# Nanobody design against a Saprospiraceae TPM domain

## The target and its site

The target is a TPM domain-containing protein from a Saprospiraceae bacterium, and the sequence used here may be a single domain of it.

Target sequence: MYRFFSKAEEDIIIRAIRRVEKNSECEFRVHVDFADPHVSPIDAAIKAFNKLQMQYTRYRNGVLILILPERNEYAIIGDIGINSKVSSHYWNDVYDLMKAYYVDGRYVLGTVEAIEMIGLELVKYFPSERDHNELPDEISYTRK

Starting nanobody (VHH, 112 residues): EVQLVESGGGLVQAGGSLRLSCVASGIILGDGFAAWYRQPPGNERDWVATIAGRHTKYADSVKGRFTVSRDNAKNTLYLQMNSLEPEDTATYYCWDIENKIWGQGTLVTVSS

Predicted starting complex, target first:
């Protein structure tokens, strides 16, 4: 079984994702694909996004970072909800941030930096609803 | 026993600068989400800036003039405010987003 990140490295990345998801209502994933999809990195990211069913979020604000280790390539995409809040060049800015780390082999740090950069937008525009007074009571409506 | 304490406010002339500090006790700010807000006299609290890790986001009204930063060794969040304008007059609060704790505020008054 291939592993691009060590267990310790995965824990660092997962902790960054959980911090974003704790403080915002979103779906955020990092996906590593060792299969060669034979398409551009962006098209591969769109395919992975749809296969992971990431469009099914309340605010259409899913974000996917795709890494293609055998091609030495990567891509970042966001759904229409977050795209309506950020500039047209925003994802290129995230790509360039990651590139500055990835060219030096600093994959964990570059991935975490991207998660945190995107997290500022997600926390601002889609804050977590779990903090409102009615959330625990509304969760308790699960009747059988 | 858990608190955030702001300091560094005061009276300053327009065009001047101030550096606000927010010292946390009973919690560790770390690399988590934290923010600055301000409440102008007679108005509601307005978002100023947010920091997560090394990344920052600013309200349009303060971009290029204000810089948020932190020193994890001192468990302190900072707001450097440059080119201050009378419209920046407010009580400034730090906000620990992750633990949902407000500071007590520090008053900044910008005079002409």

The modelled site is mostly helical. It includes the target's Arg19, Val20 and Asn23 and a stretch from Glu113 to Tyr125, where glutamates and a lysine lie among nonpolar residues such as Met117, Leu120 and Val123.

All structures and outcomes here come from calculation, not from an assay. Each variant is compared with the parent sequence, meaning the best design up to that point. Residues are numbered sequentially along each chain, not by an antibody scheme, and edits are always to the nanobody.

## The CDR3 loop

Glu98→Tyr replaces an acidic side chain in CDR3 with an aromatic one. The starting design has no reliable placement on the target, so Glu98 has no contacts to report. Computed binding goes down, and the parent sequence stays as it is. The variant cannot be placed reliably either, which leaves no structural explanation for the difference.

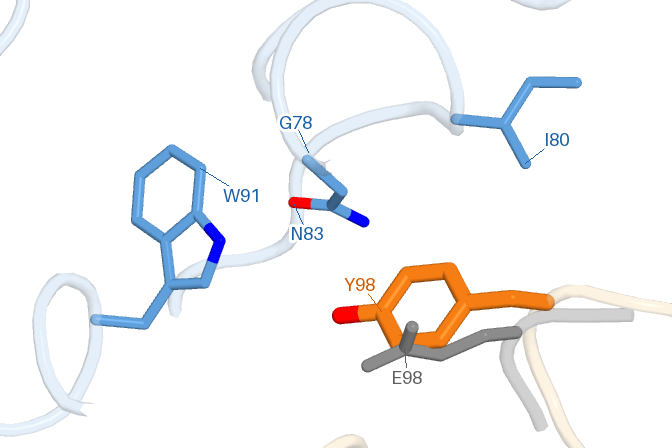
Glu98→Tyr with the old binder laid onto the new pose, showing the old side chain in gray, the new one in orange and target residues Gly78, Ile80, Asn83 and Trp91 in blue. In every panel, a dashed line is a polar contact in that particular model; the description keeps to bonds found in a majority of the models.

## The middle of CDR2

Gly53→Arg puts a long, positively charged side chain into CDR2, at a position whose contacts are likewise unknown. The calculation favors it, and this variant becomes the parent sequence. The nanobody now has a credible pose, in which Arg53 forms salt bridges with the target's Glu113 and Glu116 and also lies against Glu116. These glutamates are about one helical turn apart, and an arginine that reaches both probably helps fix the loop in place.

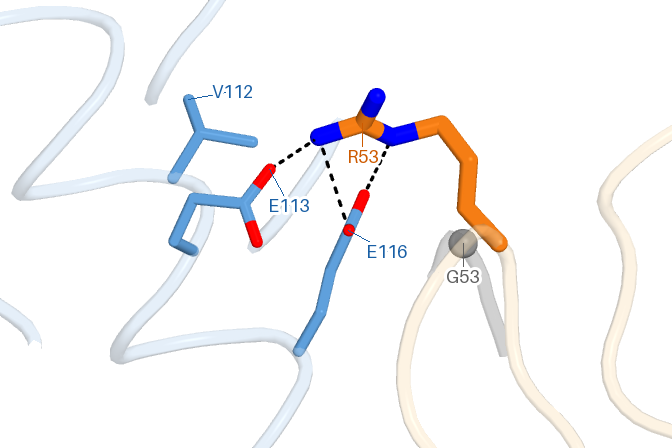
Gly53→Arg, with target residues Val112, Glu113 and Glu116.

Next door, Arg54→Gly removes a side chain that forms its own salt bridge with the target's Glu113. The edit is disfavored by the calculation, so Arg54 stays. Gly54 only grazes the target's Glu116, and the nanobody's Ala52 loses its contact with target Leu120. The missing charge pair is the likely cost, perhaps along with a looser loop.

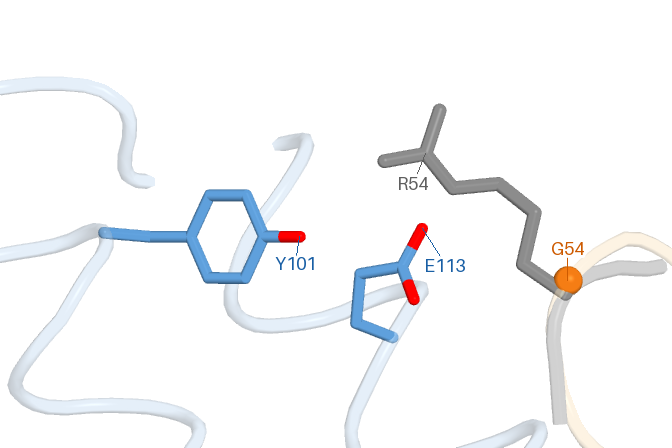
Arg54→Gly, with target residues Tyr101 and Glu113.

Arg53→Ser puts a short, neutral side chain in place of the arginine that pairs with target Glu113 and Glu116. Computed binding drops, and the arginine is kept. Ser53 makes a hydrogen bond to Glu116, but the salt bridges and the packing are gone. With arginine ahead of both glycine and serine, this position seems to need reach and positive charge more than polarity alone.

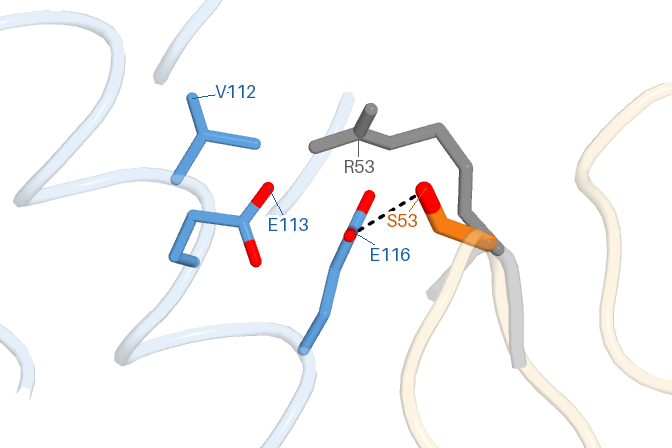
Arg53→Ser, with target residues Val112, Glu113 and Glu116.

## CDR1 and the start of CDR2

In CDR1, Phe33→Leu exchanges an aromatic ring for a branched aliphatic group. In the parent sequence the ring rests on the target's Arg19, Val20, Gly119, Leu120 and Val123. The calculation strongly disfavors the edit, and Phe33 stays. No dependable pose remains. Because the target's Gly119 has no side chain, it may leave a shallow hollow that a flat ring fills better than leucine can.

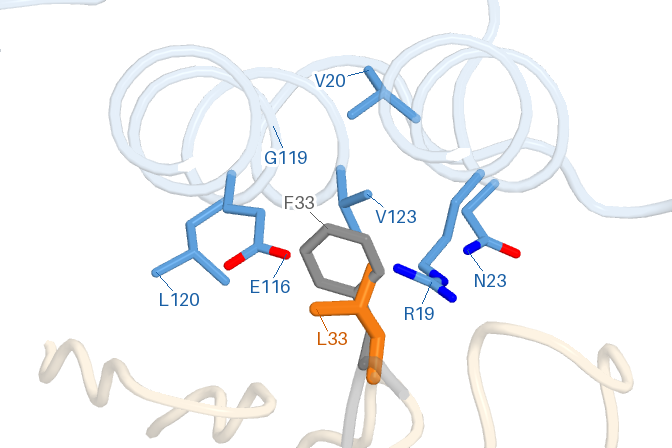
Phe33→Leu, with target residues Arg19, Val20, Asn23, Glu116, Gly119, Leu120 and Val123.

Thr50→Tyr enlarges a small CDR2 residue that sits against the target's Leu120. Computed binding falls sharply, so the threonine is retained. The variant has no trustworthy pose in which to inspect the tyrosine. One plausible reading is that the surfaces are already close here, and a large ring pushes them apart.

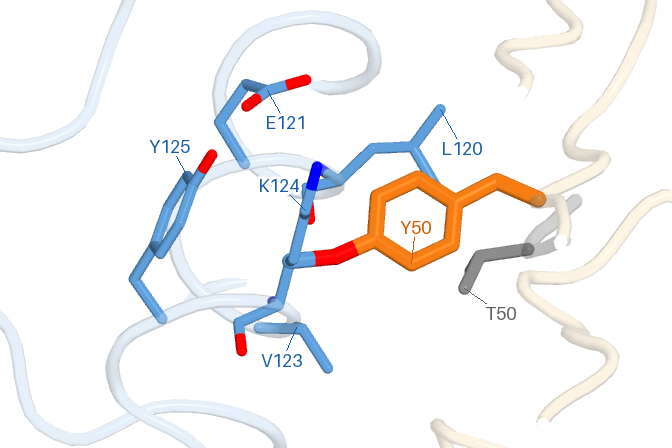
Thr50→Tyr, with target residues Leu120, Glu121, Val123, Lys124 and Tyr125.

Ala52→Leu enlarges another small CDR2 residue in contact with target Leu120. Computed binding goes up by a large margin, and the variant becomes the parent sequence, now carrying Leu52 and Arg53. Leu52 packs against the target's Glu116 instead of Leu120. A glutamate has a nonpolar stem beneath its charged tip, and leucine probably covers that stem, filling space that alanine leaves open while Arg53 pairs with the charge.

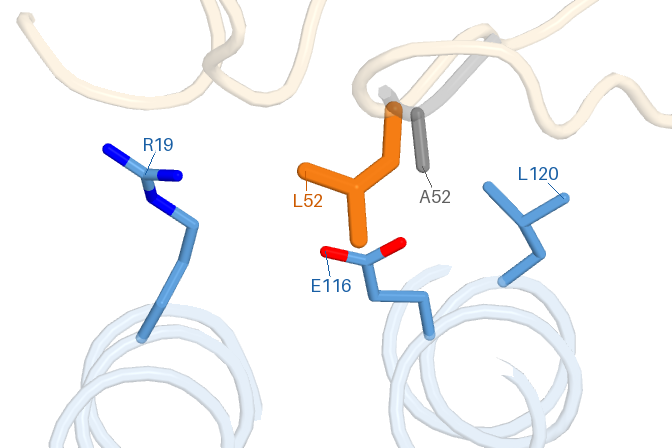
Ala52→Leu, with target residues Arg19, Glu116 and Leu120.

## Around the target's Arg19

Gly32→Phe adds a bulky ring to CDR1, where the glycine only brushes the target's Arg19. This variant is heavily disfavored by the calculation and is not carried forward. It no longer settles into a reliable pose. There may be little room for a side chain here, or the loop may depend on backbone angles that glycine adopts most easily.

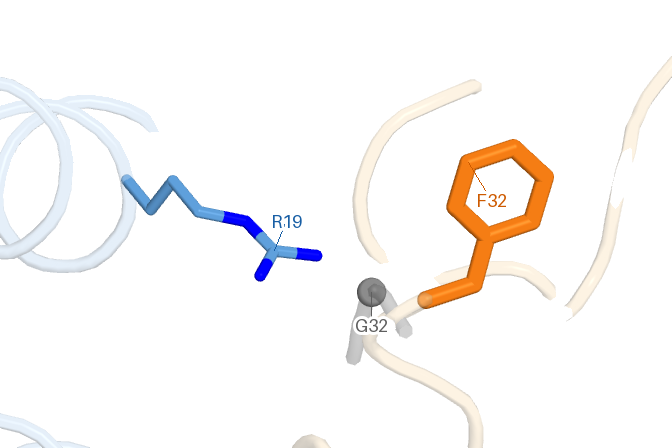
Gly32→Phe, with target residue Arg19.

Gly32→Asn places a smaller, polar side chain at the same point of light contact with target Arg19. Computed binding goes down, though less than with phenylalanine, and Gly32 remains. Asn32 makes the same marginal contact as the glycine. The contacts do not explain the loss, which could lie in the shape of the loop.

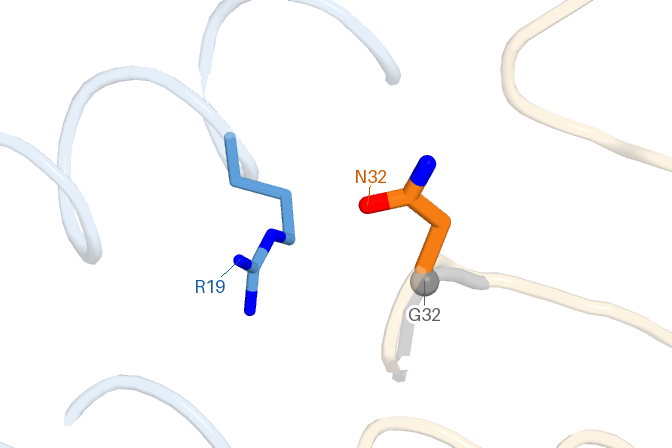
Gly32→Asn, with target residue Arg19.

In CDR2, Leu52→Tyr swaps the leucine lying on target Glu116 for a larger aromatic residue. The result is a steep drop in computed binding, and Leu52 is kept. Tyr52 itself touches more of the target, spanning Arg19, Glu116 and Leu120, and the nanobody's Asp31 gains a salt bridge with Arg19. However, the nanobody's Arg53 now sits near the like charge of Arg19, and its Lys57 loses contact with Leu120. The ring appears to shift the interface at a cost greater than the new contacts repay. Of the residues tried here, mid-sized leucine seems the best fit.

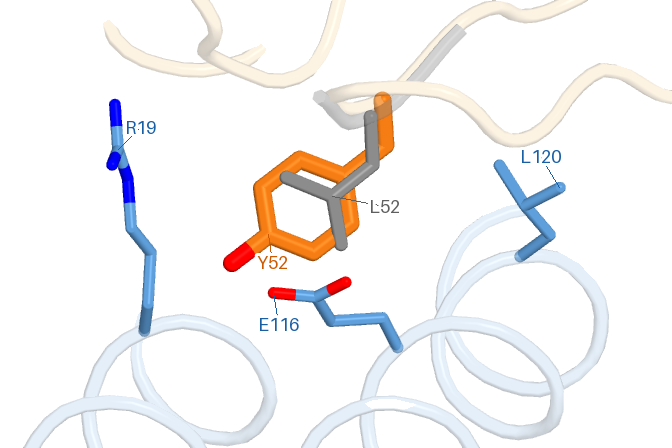
Leu52→Tyr, with target residues Arg19, Glu116 and Leu120.

Phe33→Trp keeps this CDR1 position aromatic but enlarges the ring system. In the current parent sequence, Phe33 contacts the target's Arg19, Val20, Asn23, Gly119, Leu120 and Val123. The calculation disfavors tryptophan by a wide margin, leaving Phe33 in place. As with leucine, the pose becomes unreliable. Together these variants suggest a hollow that is selective for size and shape, beyond simply accepting a hydrophobic group.

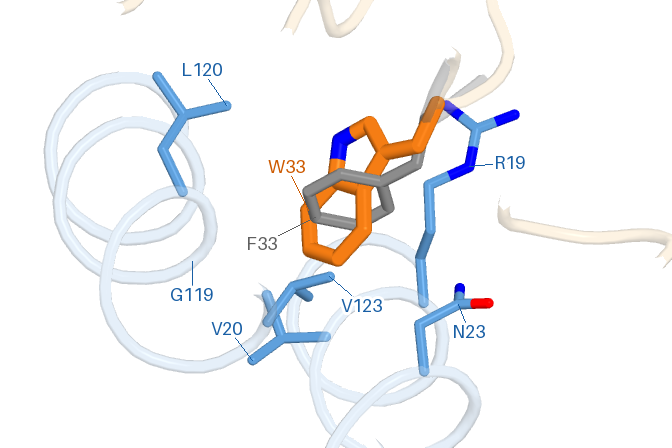
Phe33→Trp, with target residues Arg19, Val20, Asn23, Gly119, Leu120 and Val123.

## The far side of CDR2

Lys57→Met removes a charge while keeping a long, flexible side chain. Lys57 lies along the target's Leu120, Glu121 and Lys124 and forms a salt bridge with Glu121. Computed binding decreases, and the lysine stays. Met57 packs against the same residues but cannot make the salt bridge. Since the packing partners are unchanged, the charge pair with Glu121 is probably what lysine adds.

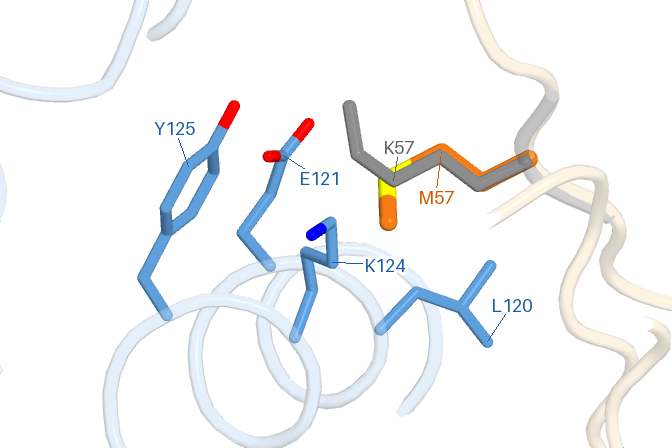
Lys57→Met, with target residues Leu120, Glu121, Lys124 and Tyr125.

His55→Tyr changes a ring that hydrogen-bonds to the target's Glu113 and rests on Glu113, Glu116, Met117 and Leu120. The variant is disfavored by the calculation, so the parent sequence keeps His55. Tyr55 retains both the hydrogen bond and the packing partners, and the contacts offer no explanation. The smaller histidine may simply fit more comfortably.

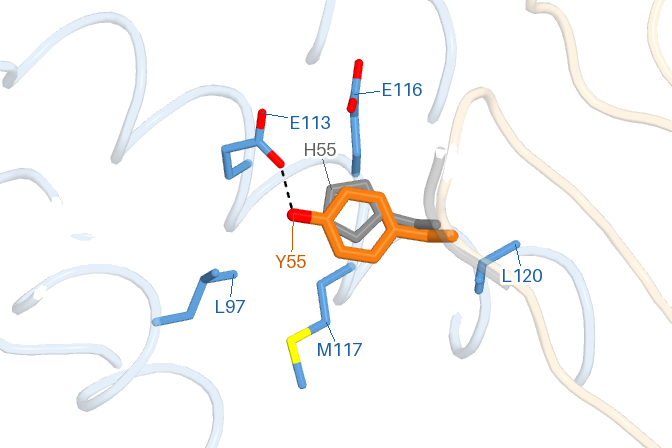
His55→Tyr, with target residues Leu97, Glu113, Glu116, Met117 and Leu120.

## The CDR1 contact surface

Phe33→His offers a smaller, more polar ring to the surface that phenylalanine covers, formed by target Arg19, Val20, Asn23, Gly119, Leu120 and Val123. Computed binding goes far down, and Phe33 is retained. Once again the nanobody cannot be placed with confidence. Histidine is probably too polar for the valines and leucine here. The results for leucine, tryptophan and histidine all fit a need for a flat, nonpolar ring of about phenylalanine's size.

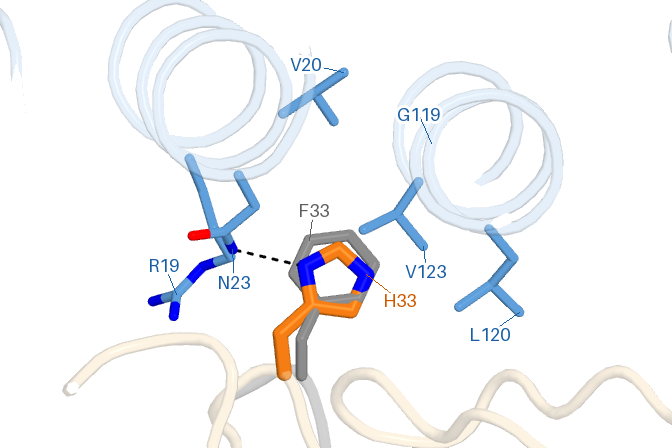
Phe33→His, with target residues Arg19, Val20, Asn23, Gly119, Leu120 and Val123.

Gly32→Ser adds just a small hydroxyl-bearing side chain where glycine skims the target's Arg19. The calculation disfavors it, and the parent sequence is unchanged. Ser32 still makes only a glancing contact with Arg19, while the nanobody's Glu98 gains packing against target Asn23. No lost contact accounts for the result, which again hints at a need for glycine within the loop.

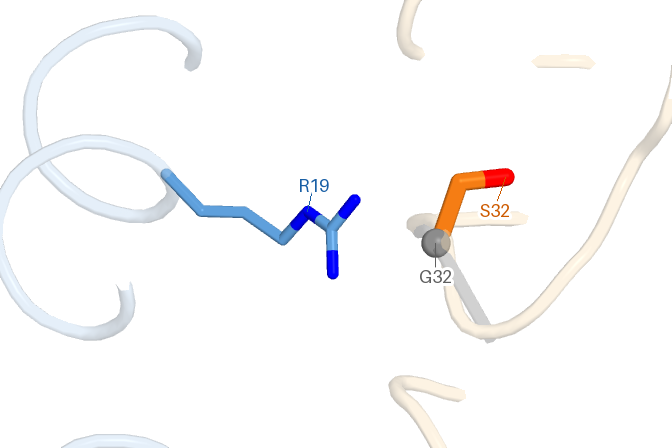
Gly32→Ser, with target residue Arg19.

Gly32→Asp brings a negative charge to that same slight contact with the positively charged target Arg19. Computed binding falls a long way, and Gly32 stays. Asp32 does form a salt bridge with Arg19, but the nanobody's Glu98 loses its own bridge to that arginine and pairs with target Lys22 instead. The new charge pair thus appears to displace an existing one. That may add to a more general cost of replacing this glycine, since every substitution tried here is disfavored.

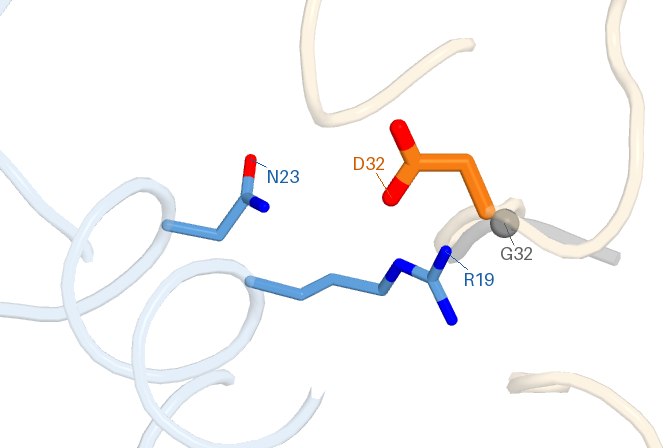
Gly32→Asp, with target residues Arg19 and Asn23.

## What the target wants from a binder

The best design overall carries Gly53→Arg and Ala52→Leu. Its computed binding is far above that of the starting design, and its predicted interface is moderately confident.

Final sequence: EVQLVESGGGLVQAGGSLRLSCVASGIILGDGFAAWYRQPPGNERDWVATILRRHTKYADSVKGRFTVSRDNAKNTLYLQMNSLEPEDTATYYCWDIENKIWGQGTLVTVSS

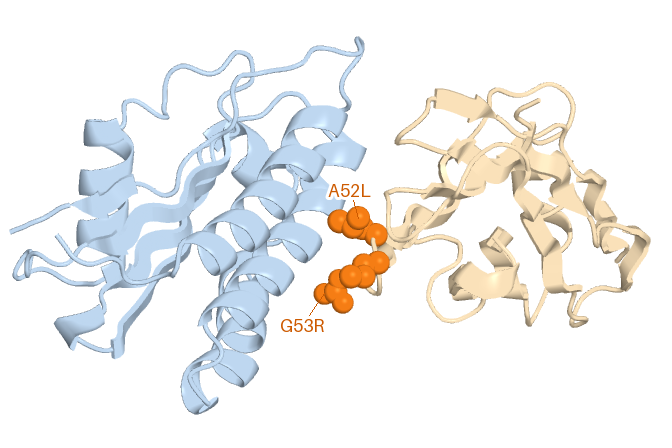
The whole final complex, with the target in pale blue, the binder in pale orange and the side chains that differ from the start as orange spheres.

The predictions favor a nonpolar center with matched charges around it. At the center, the nanobody's Phe33 covers the target surface around Val20, Gly119, Leu120 and Val123, and none of the tested replacements can stand in for it. Beside it, the calculation prefers a small residue at nanobody position 50, where threonine meets target Leu120, and a mid-sized aliphatic one at position 52, where leucine meets target Glu116.

The target's glutamates favor long, positive side chains from CDR2: Arg53 for Glu113 and Glu116, Arg54 for Glu113, and Lys57 for Glu121. Among these, the nanobody's compact His55 supplies both packing and a hydrogen bond to target Glu113. The modelled interface also includes the nanobody's Glu98 paired with target Arg19, its Ile97 on target Asn23 and Val123, and its framework Trp47 on target Lys124, although no edit tests those contacts directly.

The predictions argue against removing the positive charges from CDR2, putting tyrosine at nanobody positions 50, 52 or 55, and changing the size or polarity of the ring at 33. They also favor leaving position 32 as glycine, despite how little it touches. On this target, a new contact is not expected to help if it comes at the price of the packing and charge pairs already in place.